# Editing a nanobody against a peptidase S26 domain-containing protein

A histidine, set in a helix beside a phenylalanine and surrounded by leucines, prolines and arginines, marks the site on our target, a peptidase S26 domain-containing protein from Pentapetalae. All structures and binding outcomes here are predictions, with no experimental measurement behind them.

Target sequence: MQVLGPSMLPTLNITGDVVLVEHLSHRIGKLGSGDLVLVRSPLDPNRTLTKRIVAMEGDRVTLSLDPTRSFSSRSLVVPKGHVWIQGDNLYVSRDSRHFGPLPYGLIEGKVFMRVWPPNSFGLLG

Starting nanobody sequence: QVQLVESGGGLVQPGRSLRLSCAASGYDLSIAAVAWYRQAPGKQRELVASIYFDGDLEYADSVKGRFTISRDNGKNTVYLQMNSLKPEDTAVYYCNVIGADYWGQGTQVTVSS

The two are predicted to dock like this:
């Protein structure tokens, strides 16, 4: 699977990364914080996104409302049946910081390995 | 149990205003992306307005400048202020958490002379 866009920088390049996706862990409840996941966009059902799970249901998330201002923050608990997802790029990602908690049912797979380019081959996480 | 209840619809003359309410129980709307949809008889359900977790707003072109979506976190309620109503705004209006598959009965808005 080829991954495009800036939202996972520096972890994933804007173009040219080919990754492996497995479709078991999300079905059997074996996902956790730190996992990279393929998700169906809640904003556009024809699009998939690659993001990182930051928090699972019941976890507390503390957010900076302005990444340039450390005193502006908000805290919430991830609701049951949801995860909190973010792109690794703090400034350029439309993720749970925009649309809030993601229903678990929109997760389509776990991204676990980069297989291209060869100089970046390896496990992702 | 999560419940979303729409209210505030009614029969009004063209050019008048209505405010719709979407009250939630069992779910915190302050952390949600919430949208208003409408469906006229014989037509597909269409997106009208969205308010996102970060406070960003989006509107359908047909309602821009006339409708305003807002959220009152203290009341766990999302509103749709509908100004300058037109007959083509006649529909059943529904609120929903974006990405969720909950659809209530909605609230009827009828704009007619």
């Amino acid at each position: 699977m080829q991954v495009l866009g800036p939202s996972m920088l520096p972890t994933l390049n804007i173009t040219g990364d080919v990754v492996l996706v497995e479709h078991l862990s999300h079905r059997i409840g074996k996902l956790g914080s730190g996992d990279l996941v393929l998700v169906r966009s809640p904003l556009d059902p024809n699009r998939t996104l690659t993001k990182r799970i930051v928090a699972m249901e019941g976890d507390r998330v503390t957010l900076s409302l302005d990444p340039t201002r450390s005193f502006s923050s908000r805290s919430l608990v991830v609701p049951k049946g949801h995860v909190w997802i973010q792109g690794d790029n703090l400034y350029v990602s439309r993720d749970s910081r925009h649309f809030g908690p993601l229903p678990y049912g929109l997760i389509e797979g776990k991204v676990f390995m980069r297989v291209w380019p060869p100089n970046s081959f390896g496990l992702l996480g | 149990q999560v419940q979303l209840v729409e209210s505030g619809g009614g029969l009004v003359q063209p050019g008048r205003s209505l405010r719709l309410s979407c009250a939630a129980s069992g779910y915190d709307l302050s952390i949600a992306a919430v949208a208003w949809y409408r469906q006229a008889p014989g037509k597909q359900r269409e997106l009208v307005a969205s308010i996102y977790f970060d406070g960003d707003l989006e509107y359908a072109d047909s309602v821009k400048g006339r409708f305003t979506i807002s959220r009152d976190n203290g009341k766990n309620t999302v509103y749709l202020q509908m100004n300058s109503l037109k007959p083509e705004d006649t529909a059943v209006y529904y609120c929903n958490v974006i990405g969720a598959d909950y659809w209530g009965q909605g609230t009827q808005v009828t704009v007619s002379s």

Numbering is sequential along each chain and follows no antibody scheme. In the starting model, the binder's CDR2 loop gathers around target His98, CDR1 lies along target Arg74, Leu76 and Pro79, and CDR3 reaches target Pro42.

1. Following I31G, predicted binding is greatly reduced relative to the starting design. Binder Ile31, in CDR1, rests against target Leu76, Pro79 and Pro101, whereas the glycine mutant cannot be placed reliably. Losing a hydrophobic side chain probably uncovers this nonpolar patch and may loosen the loop. Isoleucine stays.

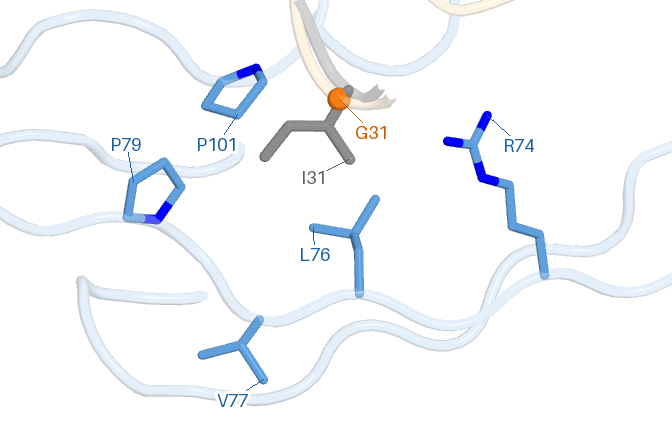
I31G laid onto the earlier pose, with the old side chain gray, the new residue orange and target residues, including Leu76, Pro79 and Pro101, blue. Here and below, any dashes link polar atoms that lie close in one sampled model; the text goes by what most predictions agree on, which may be fewer bonds.

2. Once G99V is in the sequence, computed affinity is essentially unchanged. Binder Gly99, in CDR3, only grazes target Pro42 and Pro103; valine settles against both, plus target Phe99 and Leu102. Contacts lost elsewhere, including a backbone hydrogen bond between binder Asp54 and target His98, may offset the added packing. The edit is not kept.

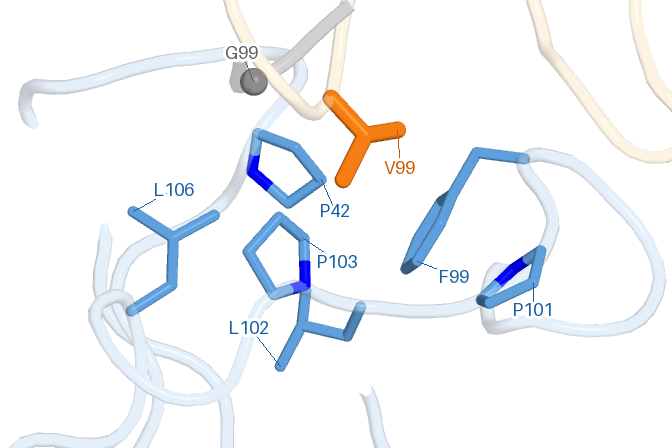
G99V beside target Pro42, Phe99, Leu102 and Pro103.

3. With F53Y applied, binding is expected to be reduced. Binder Phe53, in CDR2, lies among target Leu63, Arg74, Leu76, Trp84, Arg97, Phe99 and Gly100. Tyrosine keeps the backbone hydrogen bond to target His98 but loses Leu63 and both arginines. Its hydroxyl may suit this largely nonpolar pocket poorly, and the mutant is dropped.

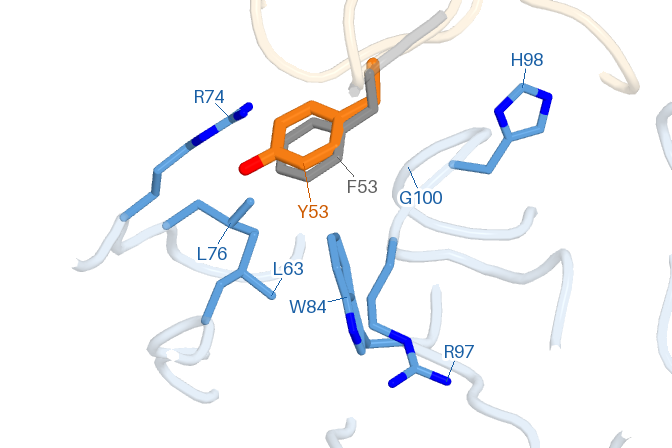
F53Y among target Leu63, Arg74, Leu76, Trp84 and Arg97.

4. Against the target, F53I makes for a better predicted binder. Isoleucine gives up target Leu63, Arg74, Leu76 and Phe99, retains Trp84, Arg97 and Gly100, and now presses against His98 while preserving the backbone bond to it. A compact, branched side chain may fit beside the helix more comfortably than a ring. This mutant becomes the best design so far.

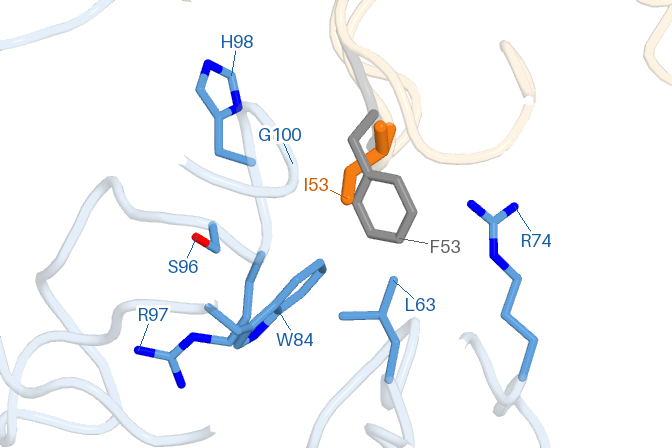
F53I with target Trp84, Arg97, His98 and Gly100.

5. For Y52F, the prediction is probably no real difference in affinity. Either ring at this CDR2 position lies against target Leu43 and His98, suggesting that the hydroxyl contributes little. Tyrosine is retained.

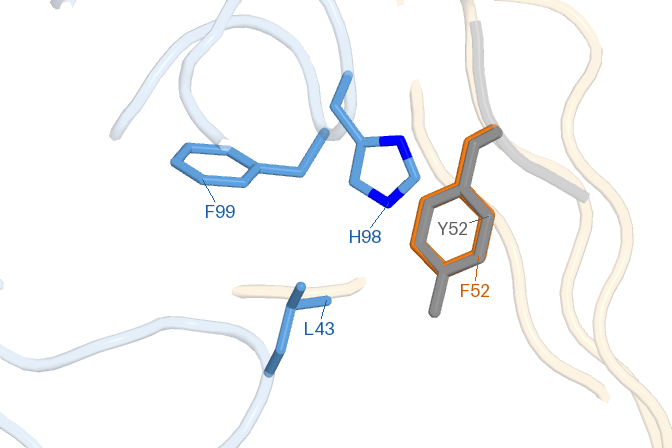
Y52F beside target Leu43, His98 and Phe99.

6. Following A33T/G99D, modelled binding is sharply reduced. In CDR1, binder Ala33 touches target Phe99, while threonine hydrogen-bonds to its backbone instead. Binder Asp99 sits against target Pro103, which glycine only brushed. Placing a charge on a nonpolar surface could be costly, as could crowding at position 33, but the effects cannot be separated. Neither edit is kept.

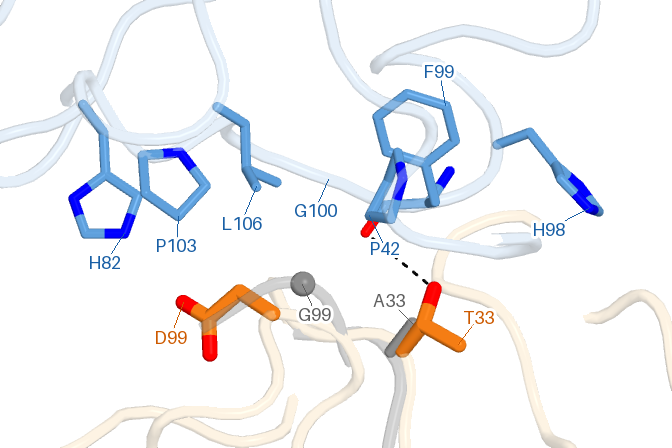
A33T/G99D with target Pro42, Phe99 and Pro103.

7. Once D54T/D56N is in the sequence, predicted affinity is much lower. Both CDR2 aspartates contact target His98, with binder Asp54 hydrogen-bonding to it, and the mutant finds no dependable placement. Carboxylates may be particularly good partners for this histidine, though either edit could explain the loss. Both aspartates stay.

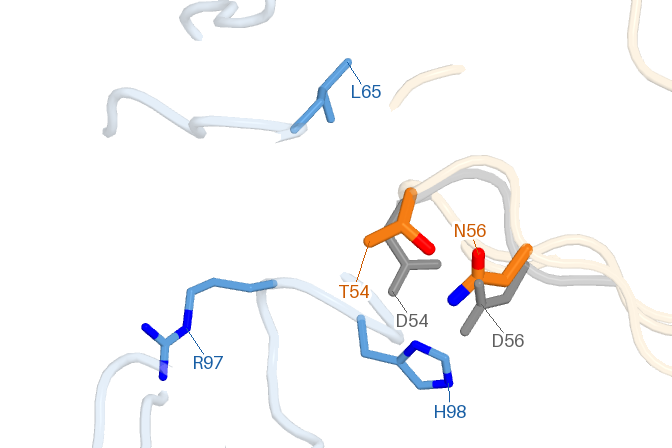
D54T/D56N near target Leu65, Arg97 and His98.

8. With D54H/D56N applied, binding is again expected to fall steeply. The same acidic contacts with target His98 are replaced, and the resulting complex is too uncertain to interpret. Histidine and asparagine can form hydrogen bonds, so polarity alone appears insufficient at this pair of positions. The mutant is discarded.

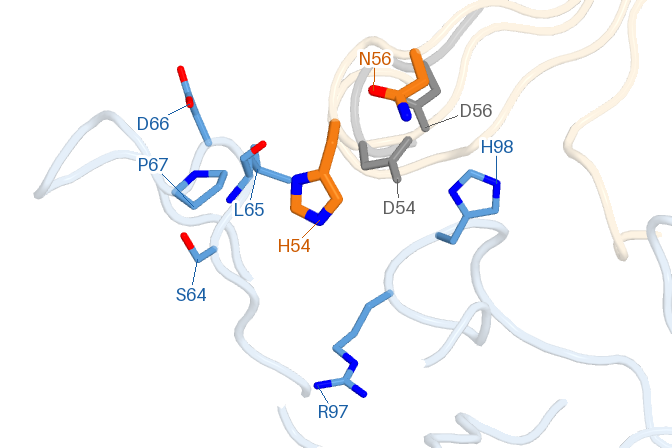
D54H/D56N near target Ser64, Leu65, Arg97 and His98.

9. Y52W/G99A makes for a worse binder in the predictions. Binder Trp52 keeps the tyrosine's partners and adds target Phe99, while binder Ala99 meets target Pro42 more fully than glycine. However, binder Ile53 loses target Trp84, and binder Ile98 loses Pro42. The added bulk may displace these neighbours, and neither edit is carried forward.

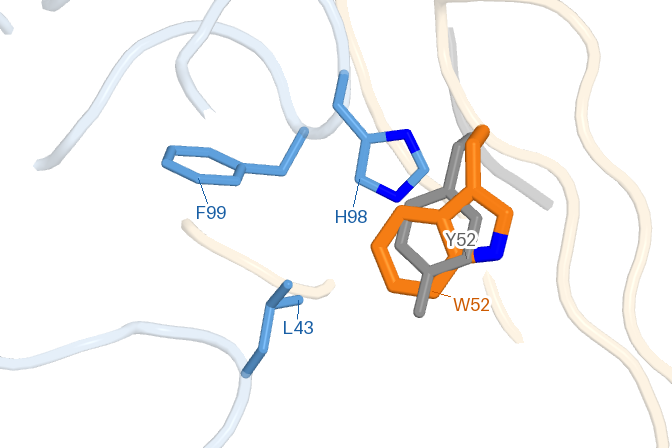
Y52W beside target Leu43, His98 and Phe99.

10. For Y52H/D54Q, the computed reading is probably a large loss in affinity. The edits replace both the binder ring lying on target Leu43 and His98 and the aspartate bonded to that histidine. No trustworthy arrangement emerges to show which matters more, and the mutant is set aside.

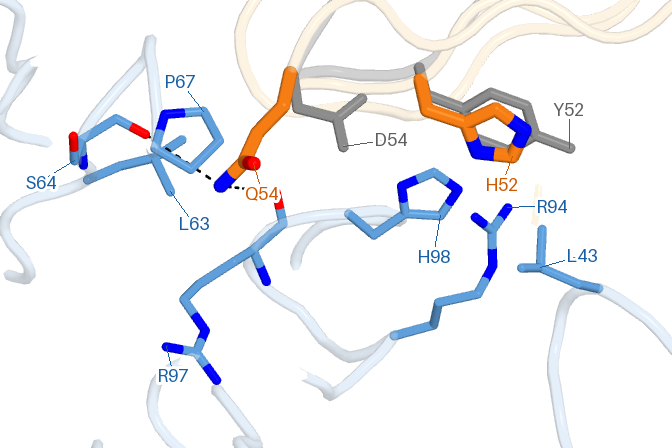
Y52H/D54Q with target Leu43, Leu63, Arg97 and His98.

11. Following Y52H alone, predicted binding is greatly reduced. Tyrosine's packing against target Leu43 and His98 gives way to an uncertain pose. Since phenylalanine is tolerated here, histidine is plausibly too small or too polar to cover this surface. Binder Tyr52 stays.

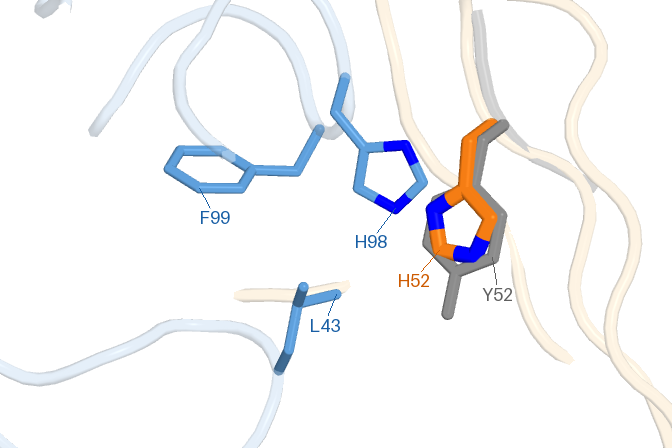
Y52H beside target Leu43, His98 and Phe99.

12. Once G99T/A100E is in the sequence, computed affinity is higher. Binder Gly99 and Ala100 only skim the surface around target Pro103. Now Thr99 nestles against target Pro42 and Phe99, and Glu100 hydrogen-bonds to target His82. CDR3 thus gains packing and a polar contact, either or both of which may account for the gain. This mutant, which also carries F53I, becomes the best design so far.

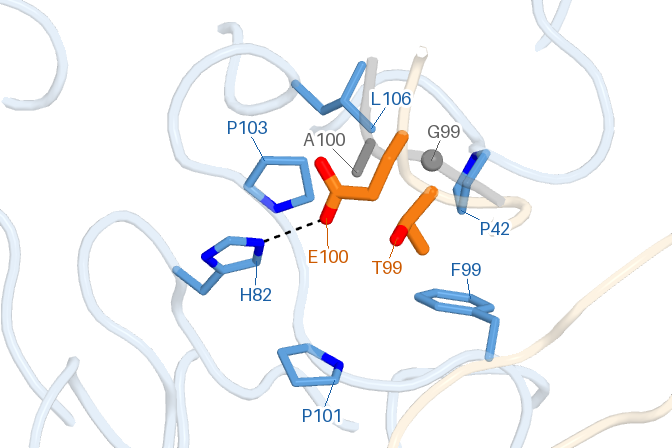
G99T/A100E with target Pro42, His82, Phe99 and Pro103.

13. With Y27R/E58A applied, modelled binding is roughly maintained. Binder position 27, in CDR1, trades a glancing contact with target His82 for one with target Pro101, and Ala58 gives up the glutamate's salt bridge to target Arg94. The bond from binder Glu100 to His82 also disappears. A new salt bridge between binder Asp28 and target Arg74 may compensate. The edits are not kept.

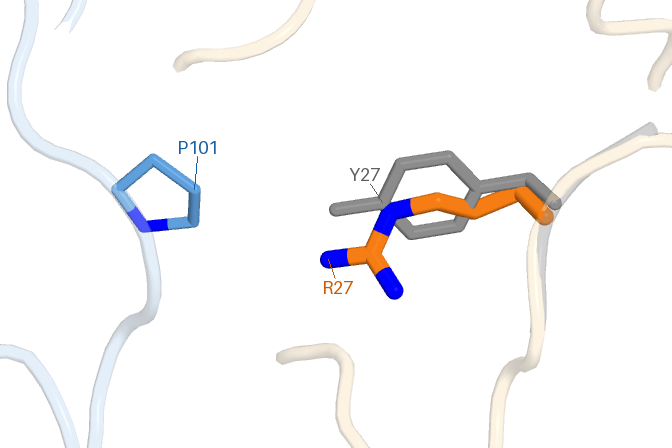
Y27R near target Pro101, with the old binder laid onto the new pose.

14. Against the target, Y52R/E100R makes for a far worse predicted binder. Arginines replace the ring on target Leu43 and His98 and the glutamate bonded to target His82, leaving no credible docking. Added positive charge may be unwelcome at a site already bearing arginines, although losing the ring could suffice. Both edits are dropped.

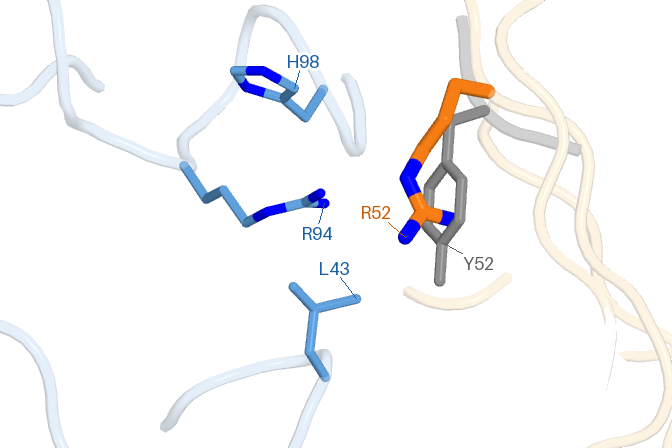
Y52R near target Leu43, Arg94 and His98.

15. For Y27S/D54G, the prediction is probably a loss in affinity. Binder Ser27 lacks even the tyrosine's light touch on target His82, while Gly54 surrenders the hydrogen bond and packing with target His98 and merely grazes target Leu65. Losing the aspartate seems the likelier cause, but it is not tested alone. The mutant is not adopted.

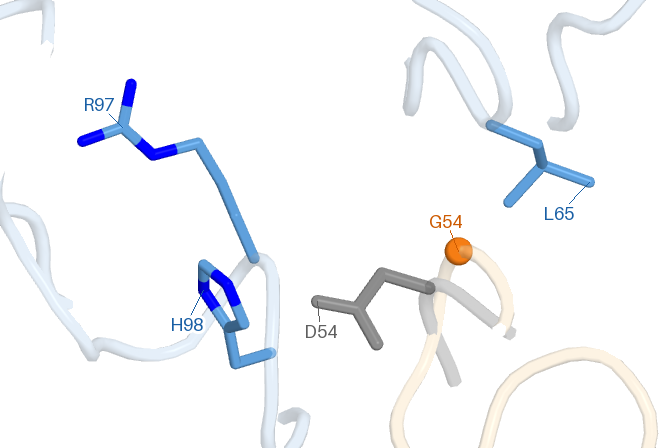
D54G near target Leu65, Arg97 and His98.

16. Following D54Q/T99V, computed binding is greatly reduced. Binder Gln54 leaves target His98 for Leu63, Arg97 and the backbone of Ser64. Binder Val99 keeps the threonine's partners and adds target Pro103. Valine is tolerated in mutant 2, so suspicion falls on the glutamine, though losing the threonine may also matter. Neither edit stays.

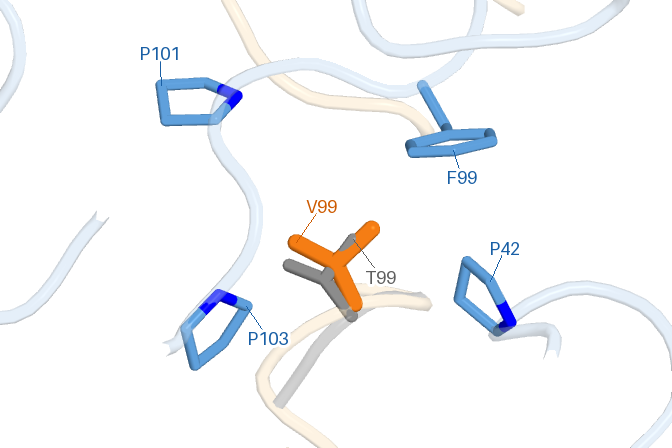
T99V beside target Pro42, Phe99 and Pro103.

17. Once I31L/Y52F is in the sequence, predicted affinity is lower. Binder Leu31 keeps target Leu76 but exchanges Pro79 for Arg74, while binder Phe52 preserves the tyrosine's contacts. Because Y52F alone changes little in mutant 5, the likelier explanation is that isoleucine's branching fits this patch better than leucine's. The edits are dropped.

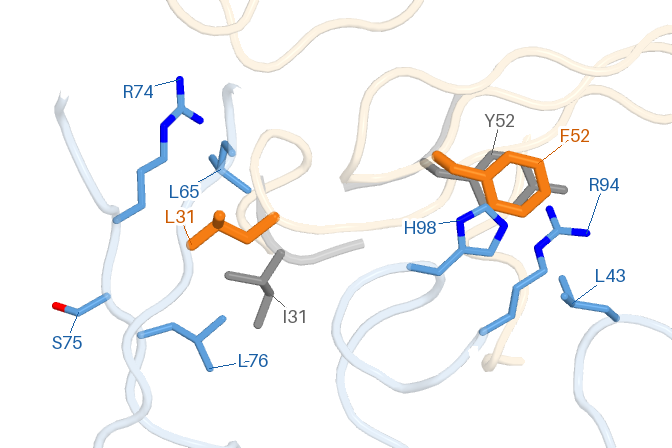
I31L/Y52F with target Leu43, Arg74, Leu76 and His98.

The best design overall is mutant 12, carrying F53I/G99T/A100E. It is predicted to bind far better than the starting nanobody, with moderate confidence in the modelled interface.

Final sequence: QVQLVESGGGLVQPGRSLRLSCAASGYDLSIAAVAWYRQAPGKQRELVASIYIDGDLEYADSVKGRFTISRDNGKNTVYLQMNSLKPEDTAVYYCNVITEDYWGQGTQVTVSS

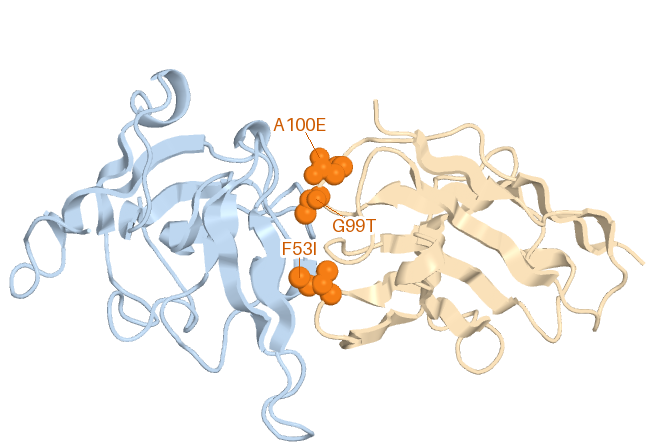
The whole final complex, with the target pale blue, the binder pale orange and the side chains changed by F53I/G99T/A100E as orange spheres.

The predictions favor a binder that surrounds target His98 with CDR2. That means tyrosine or phenylalanine at position 52, a compact hydrophobic isoleucine at 53 against target Trp84, and aspartates at 54 and 56, although these acids are only replaced alongside other edits. In CDR1, they favor Ile31 on target Leu76 and Pro79, with Ala33 retained against target Phe99. In CDR3, they favor Thr99 and Glu100 as a pair, reaching target Pro42, Phe99 and His82. Binder positions 27 and 58 appear more forgiving.

The same predictions argue against glycine at binder position 31, histidine at 52 and tyrosine at 53. Less directly, they discourage leucine at 31, replacing Asp54, and the combinations A33T/G99D, Y52W/G99A and Y52R/E100R. Extra contacts alone do not ensure better predicted binding: this target appears to favor side chains that fit its nonpolar patches while leaving the contacts around its central histidine in place.